Design review of a minibinder against a Romboutsia HNH endonuclease motif protein

The target was the HNH endonuclease signature motif containing protein from Romboutsia, possibly a single domain of it.

Target sequence: MIIISLVSCNYCGKLHKRGTKCNSKPKVKRNKDYDKIYNSYRWQQLRDSVKKESMYFCQVCCRLEGIVVPNYSDEVHHVVPITEDISRAYDRDNLLPLCTMHHDEIHLNKLNSIKKIEEHFKINFKEENRFLK

Starting binder sequence: QDELLDEMLRAVRGNSRAQRVVERRRKSVNPAEYERARRGFEALKEQLRRMRKRRREYVAAAIAWIVNKYFRARQ

Modelled complex:
Amino acid sequence: MIIISLVSCNYCGKLHKRGTKCNSKPKVKRNKDYDKIYNSYRWQQLRDSVKKESMYFCQVCCRLEGIVVPNYSDEVHHVVPITEDISRAYDRDNLLPLCTMHHDEIHLNKLNSIKKIEEHFKINFKEENRFLK
Amino acid sequence: QDELLDEMLRAVRGNSRAQRVVERRRKSVNPAEYERARRGFEALKEQLRRMRKRRREYVAAAIAWIVNKYFRARQ
Repeated sequence: MIIISLVSCNYCGKLHKRGTKCNSKPKVKRNKDYDKIYNSYRWQQLRDSVKKESMYFCQVCCRLEGIVVPNYSDEVHHVVPITEDISRAYDRDNLLPLCTMHHDEIHLNKLNSIKKIEEHFKINFKEENRFLK
Repeated sequence: QDELLDEMLRAVRGNSRAQRVVERRRKSVNPAEYERARRGFEALKEQLRRMRKRRREYVAAAIAWIVNKYFRARQ
């Protein structure tokens, strides 16, 4: 009996001979350009400025009816993802401070525009939030 | 009612703007406003317990939010 060294493939779920290249393996795009953005001094300053300007509030939370207190903005989200348009990586109009919960919901539902986010949550980002003053 | 405001003042110690916001509401005696503000502050405390890092600026802003939202009925 010949014992073949097979390993379960994390990409396609089939058994492969050890060391075999799997065509179903996602092409891991090297994130070199994205790492440059997120690690940059420019990004860190912009991110901190955007969070501070929003009083560190999740911008969806503070516009929802019935919110008891807005969550802390865990993330500064690129509304149009940098994978779709890297030229907007530092565009302040493309940045939205969010708590993890709303960030994950926006991502899961692929809400890649301000209009889609507003329609999904039934909110209006142009409305001034008088409680922030 | 004063106990809630005193606890809020302790939480914003060192932030004079937030302290002034809280102090302006000491004469607000509406029980419904007080209860809503109390629920707001308890929710904030729960969130702070879960946060990896406490952000003093957020805490001050959140307390000001609670006070401004729930004690506004008398304005």

The structures and effects described here are a model's predictions, and none was verified by measurement.

The predicted affinity conferred by R39Y, R55L, E57N and I66T together fell far below that of the starting binder, which remained the working design. Binder R55 had hydrogen-bonded to and lain against target Y72, E57 had rested on target Y56, I66 on target V69, and R39 had grazed target V68. Leucine cannot make that hydrogen bond and threonine offers less nonpolar surface, but the complex could not be placed reliably, so no single cause emerged.

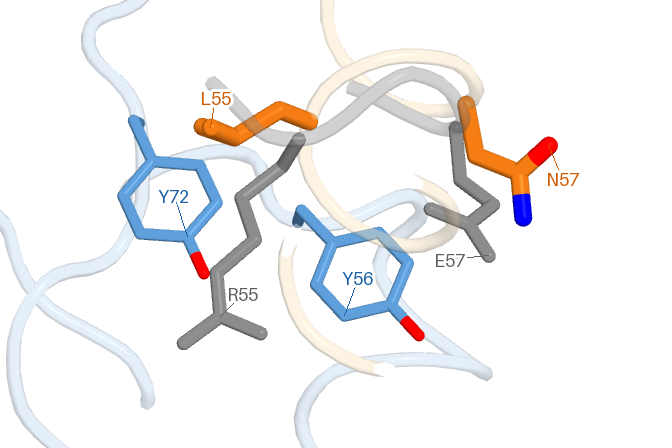
R55L and E57N near target Y56 and Y72, with old side chains in gray, new ones in orange and target residues in blue. Throughout, dashed lines are the polar contacts of just the one model drawn; a bond that most other predictions lack is treated as absent in the text.

The design with L44V and R72H was compared with the working design, and its predicted binding was judged far worse. Binder L44, in helix 3, had only brushed target V69, and loop residue R72 had no lasting contact. The model found no dependable binding position, which such slight contacts did not explain.

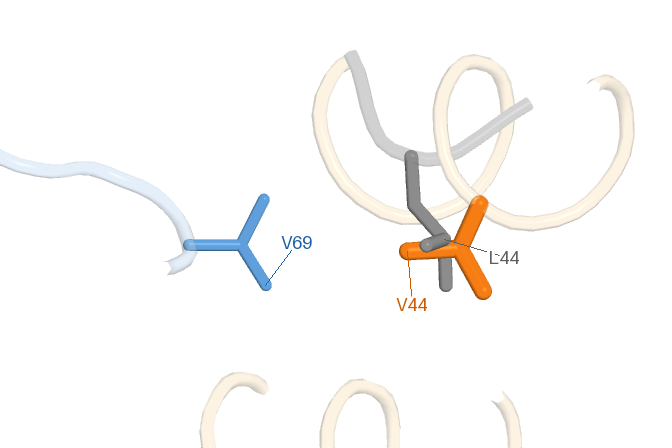
L44V near target V69.

The predicted effect of I66Y with Y70I, both in helix 4, was unfavorable. Binder residue 66 exchanged its packing on target V69 for a glancing touch on V68, and isoleucine at 70 lost the tyrosine's hydrogen bond to the target V68 backbone. Contacts shifted elsewhere too, with binder L44 gaining target V69 and K69 losing target F131. The pair probably loosened the hold on this target loop, and was dropped.

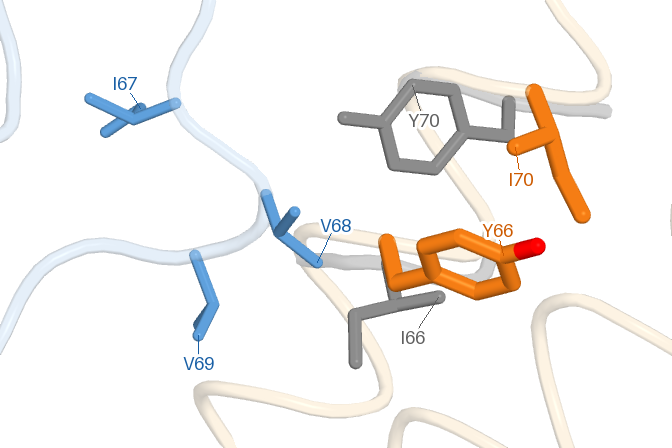
I66Y and Y70I beside target I67, V68 and V69.

The R17D replacement was about neutral for predicted binding and was not kept. Neither side chain at this helix 2 position touched the target consistently, which probably explained why reversing the charge mattered little.

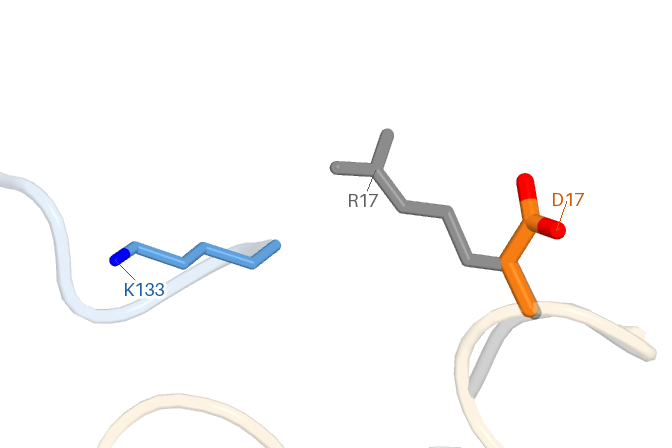
R17D near target K133.

With R17F, Q47F, E57D and A62M included, the binder was predicted to underperform the working design by a wide margin. Binder Q47 had lain against target N71 and hydrogen-bonded to the Y72 backbone, a bond a phenylalanine side chain cannot form. Aspartate shortened the residue resting on target Y56, and methionine added bulk where A62 had skimmed target F57 and V69. With no trustworthy arrangement of the complex, these remained only possible causes.

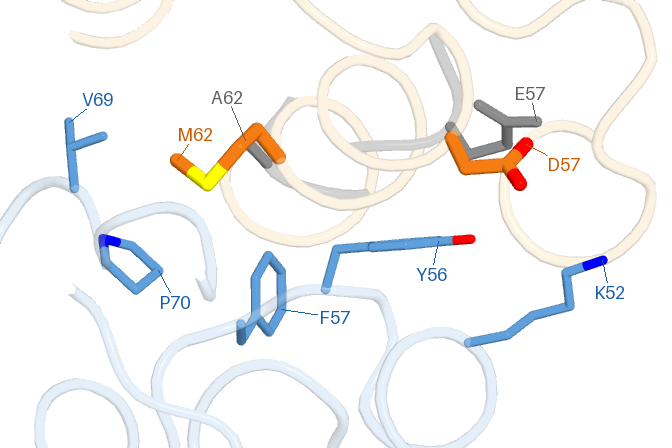
A62M and E57D among target K52, Y56, F57, V69 and P70.

The predicted affinity conferred by R72Q roughly equaled that of the working design, which stood. Neither arginine nor glutamine held a target contact from this binder loop, so the charge appeared dispensable.

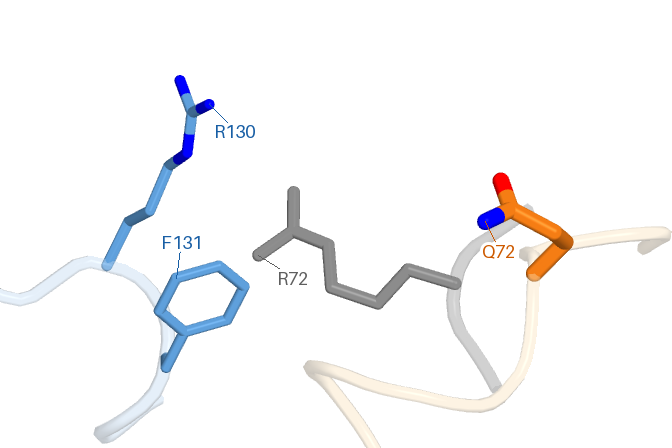
R72Q near target R130 and F131.

The design carrying R55H, A61R, I66M and N68L was judged far worse in predicted binding, and its position on the target was uncertain. It altered the binder's contacts with target Y72 and V69, along with N68's faint ones with target F131 and K133. It also put a long, charged arginine where A61 had nestled against target M55 and F57. Crowding there was plausible but could not be separated from the other replacements.

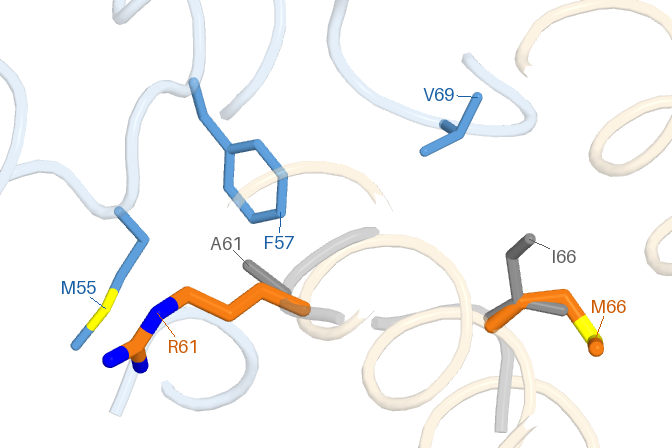
A61R and I66M beside target M55, F57 and V69.

For R72H alone, the predicted effect on binding was essentially nil, and arginine stayed. Histidine likewise made no regular target contact. This pointed to L44V, alone or through the pairing, as the source of the earlier loss, perhaps because a shorter, beta-branched residue supported helix 3 less well.

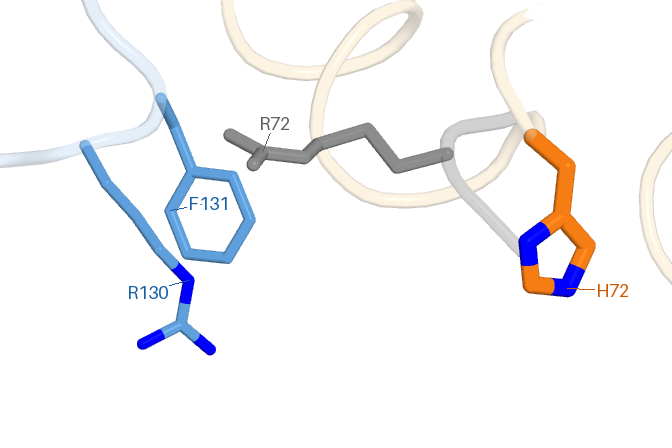
R72H near target R130 and F131.

The A61I replacement hurt predicted binding badly and was discarded. Isoleucine kept the alanine's contacts with target M55 and F57 and added F131. However, binder Q47 lost its packing on target N71, M51 came away from target Y72, and R55 lost its hydrogen bond to Y72. New salt bridges from binder R54 and R55 to target D48 and D74, respectively, did not compensate. A bulky branch close to the backbone may have pushed the binder out of register.

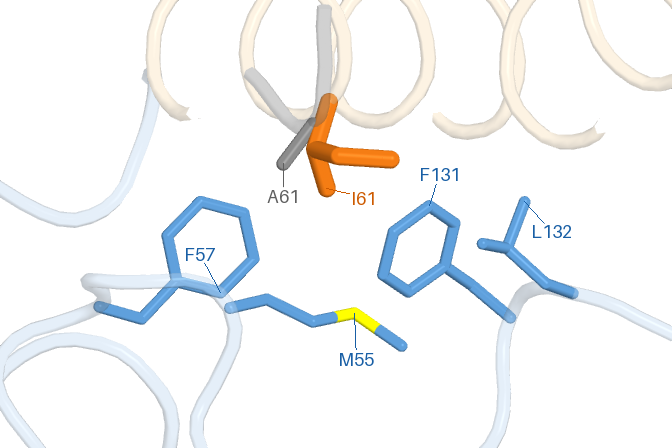
A61I among target M55, F57, F131 and L132.

With A64R included, the binder was expected to outbind the working design, and it took over that role. The helix 4 alanine had made no sustained contact, whereas arginine lightly reached target M55, F131, L132 and K133. A longer side chain probably extended the interface toward the end of the target chain, although every new contact was faint.

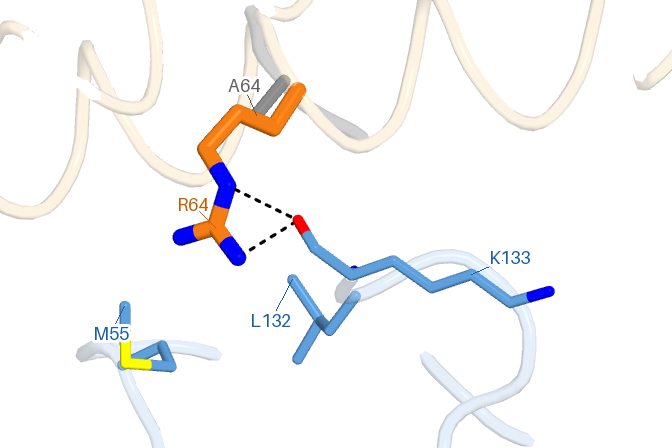
A64R near target M55, L132 and K133.

The predicted affinity conferred by R64Q about matched that of the new working design, so arginine was retained. Glutamine still brushed target F131 and L132 while giving up M55 and K133. Reach therefore seemed more important at binder position 64 than positive charge.

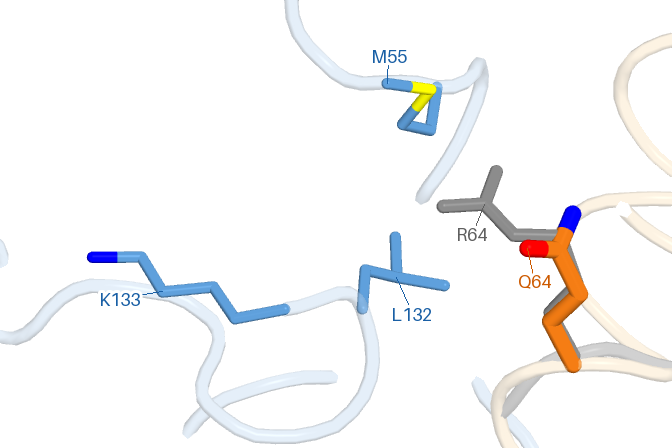
R64Q near target M55, L132 and K133.

The R17K and I66E design was judged far worse in predicted binding and gave no reliable complex. Binder R17 had by then been just touching target K133, while I66 lay against target V69. Placing a carboxylate against that nonpolar valine was the likelier cause, since position 17 had already tolerated aspartate, but I66E was not tested alone.

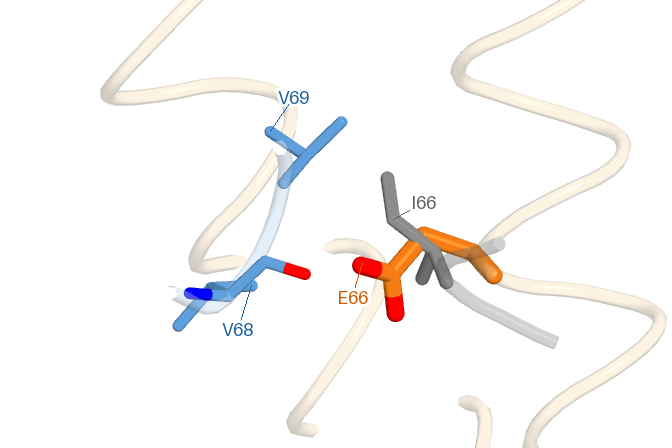
I66E beside target V68 and V69.

The combined predicted effect of R17E, E46R, Q47L and R64I was close to null, and none was adopted. Binder residue 17 lost its slight touch on target K133, and residue 46 stayed clear of the target. Leucine at 47 traded firm contact with target N71 for light contact with V69, P70 and N71. Isoleucine at 64 still grazed target F131 and L132. These positions appeared tolerant, though opposing effects could have canceled.

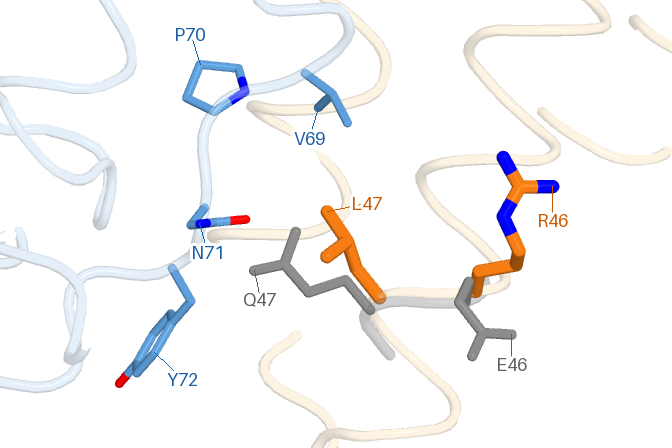
Q47L and E46R near target V69, P70, N71 and Y72.

The G40A and A61N pair helped predicted binding and was carried into the working design. In helix 3, alanine rested on target V68, which glycine had scarcely reached, and alanine also generally stabilizes helices. Asparagine at binder position 61 preserved the packing on target M55 and F57 and added a hydrogen bond to the M55 backbone. Binder W65 gained target V68 and L132 while leaving C62. Unlike isoleucine, asparagine could apparently fit while satisfying a backbone polar group, but the credit belonged to the pair.

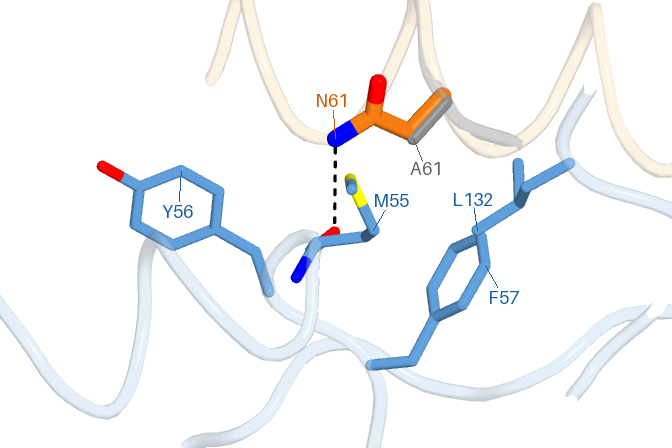
A61N among target M55, Y56, F57 and L132.

With Q47K included, the binder was predicted to track the working design closely, so the latter was unchanged. Glutamine had contacted target N71 and hydrogen-bonded to the Y72 backbone. Lysine instead laid its chain against target V69 and hydrogen-bonded to N71, apparently an even exchange.

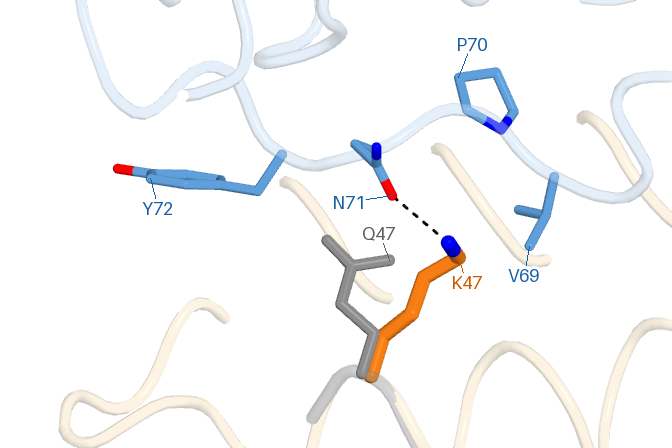
Q47K beside target V69, P70, N71 and Y72.

The predicted affinity conferred by Q47K, W65Y, V67L and N68Q exceeded that of the working design, and all four were kept. Binder K47 repeated its contacts with target V69 and N71. Tyrosine at 65 preserved the tryptophan's packing on target F57, V69, P70, F131 and L132, but lost V68 and a hydrogen bond to N129. Glutamine at 68 hydrogen-bonded to the target K133 backbone, where asparagine had bonded to and lain against F131. Residue 67 remained off the interface, and binder R64 lost its packing on target L132. Since Q47K alone was neutral, the gain probably involved the other replacements, but the contacts did not clearly account for it.

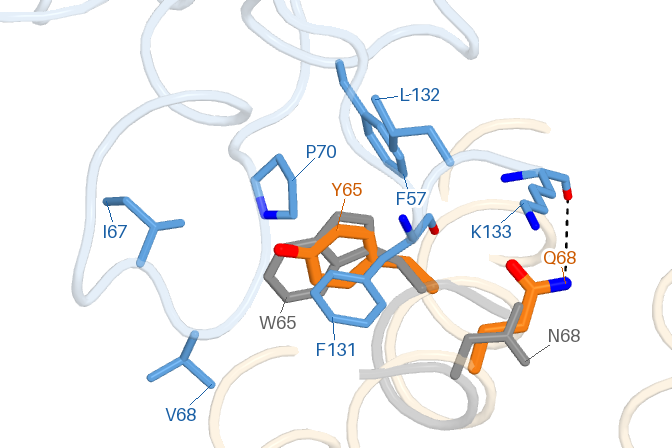
W65Y and N68Q among target F57, I67, V68, P70, F131, L132 and K133.

This design was the best overall, with a confidently modelled interface and far better predicted binding than the start. It carried G40A, Q47K, A61N, A64R, W65Y, V67L and N68Q.

Final binder sequence: QDELLDEMLRAVRGNSRAQRVVERRRKSVNPAEYERARRAFEALKEKLRRMRKRRREYVANAIRYILQKYFRARQ

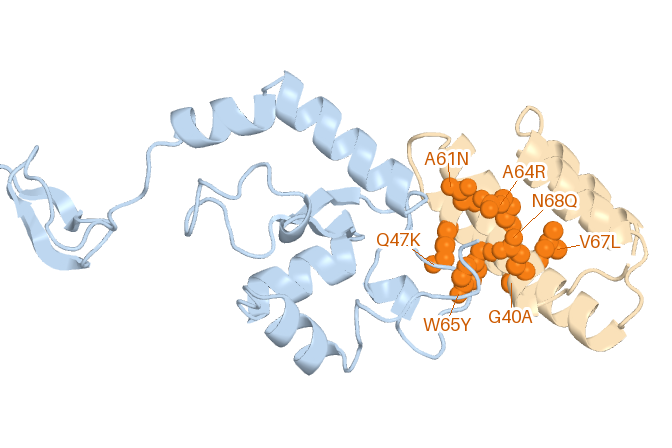
The whole final complex, with the target in pale blue, the binder in pale orange and side chains that differ from the start as orange spheres.

Overall, the predictions favored a binder whose helix 4 lay across three target loop segments: M55 to F57, I67 to Y72, and F131 to K133. Aromatic side chains formed the center, with binder Y58, which was never varied, on target Y56, F57, N71 and Y72, and Y65 on target F57, V69, P70, F131 and L132. Nonpolar I66 covered target V69, while binder M51 and R55 rested on target Y72 and E57 on target Y56. Around them, polar side chains reached the target backbone: N61 to M55, K69 to I67, Y70 to V68, and R17, R64 and Q68 to K133.

The predictions also favored alanine at binder position 40 paired with asparagine at 61, a side chain longer than alanine at 64, and glutamine or lysine at 47, while positions 17 and 72 were permissive. They argued most directly against isoleucine at 61, and less directly against valine at 44. Every design that replaced I66, R55 or E57 also fared worse, always alongside other replacements, which made those residues prudent to keep without establishing their individual worth.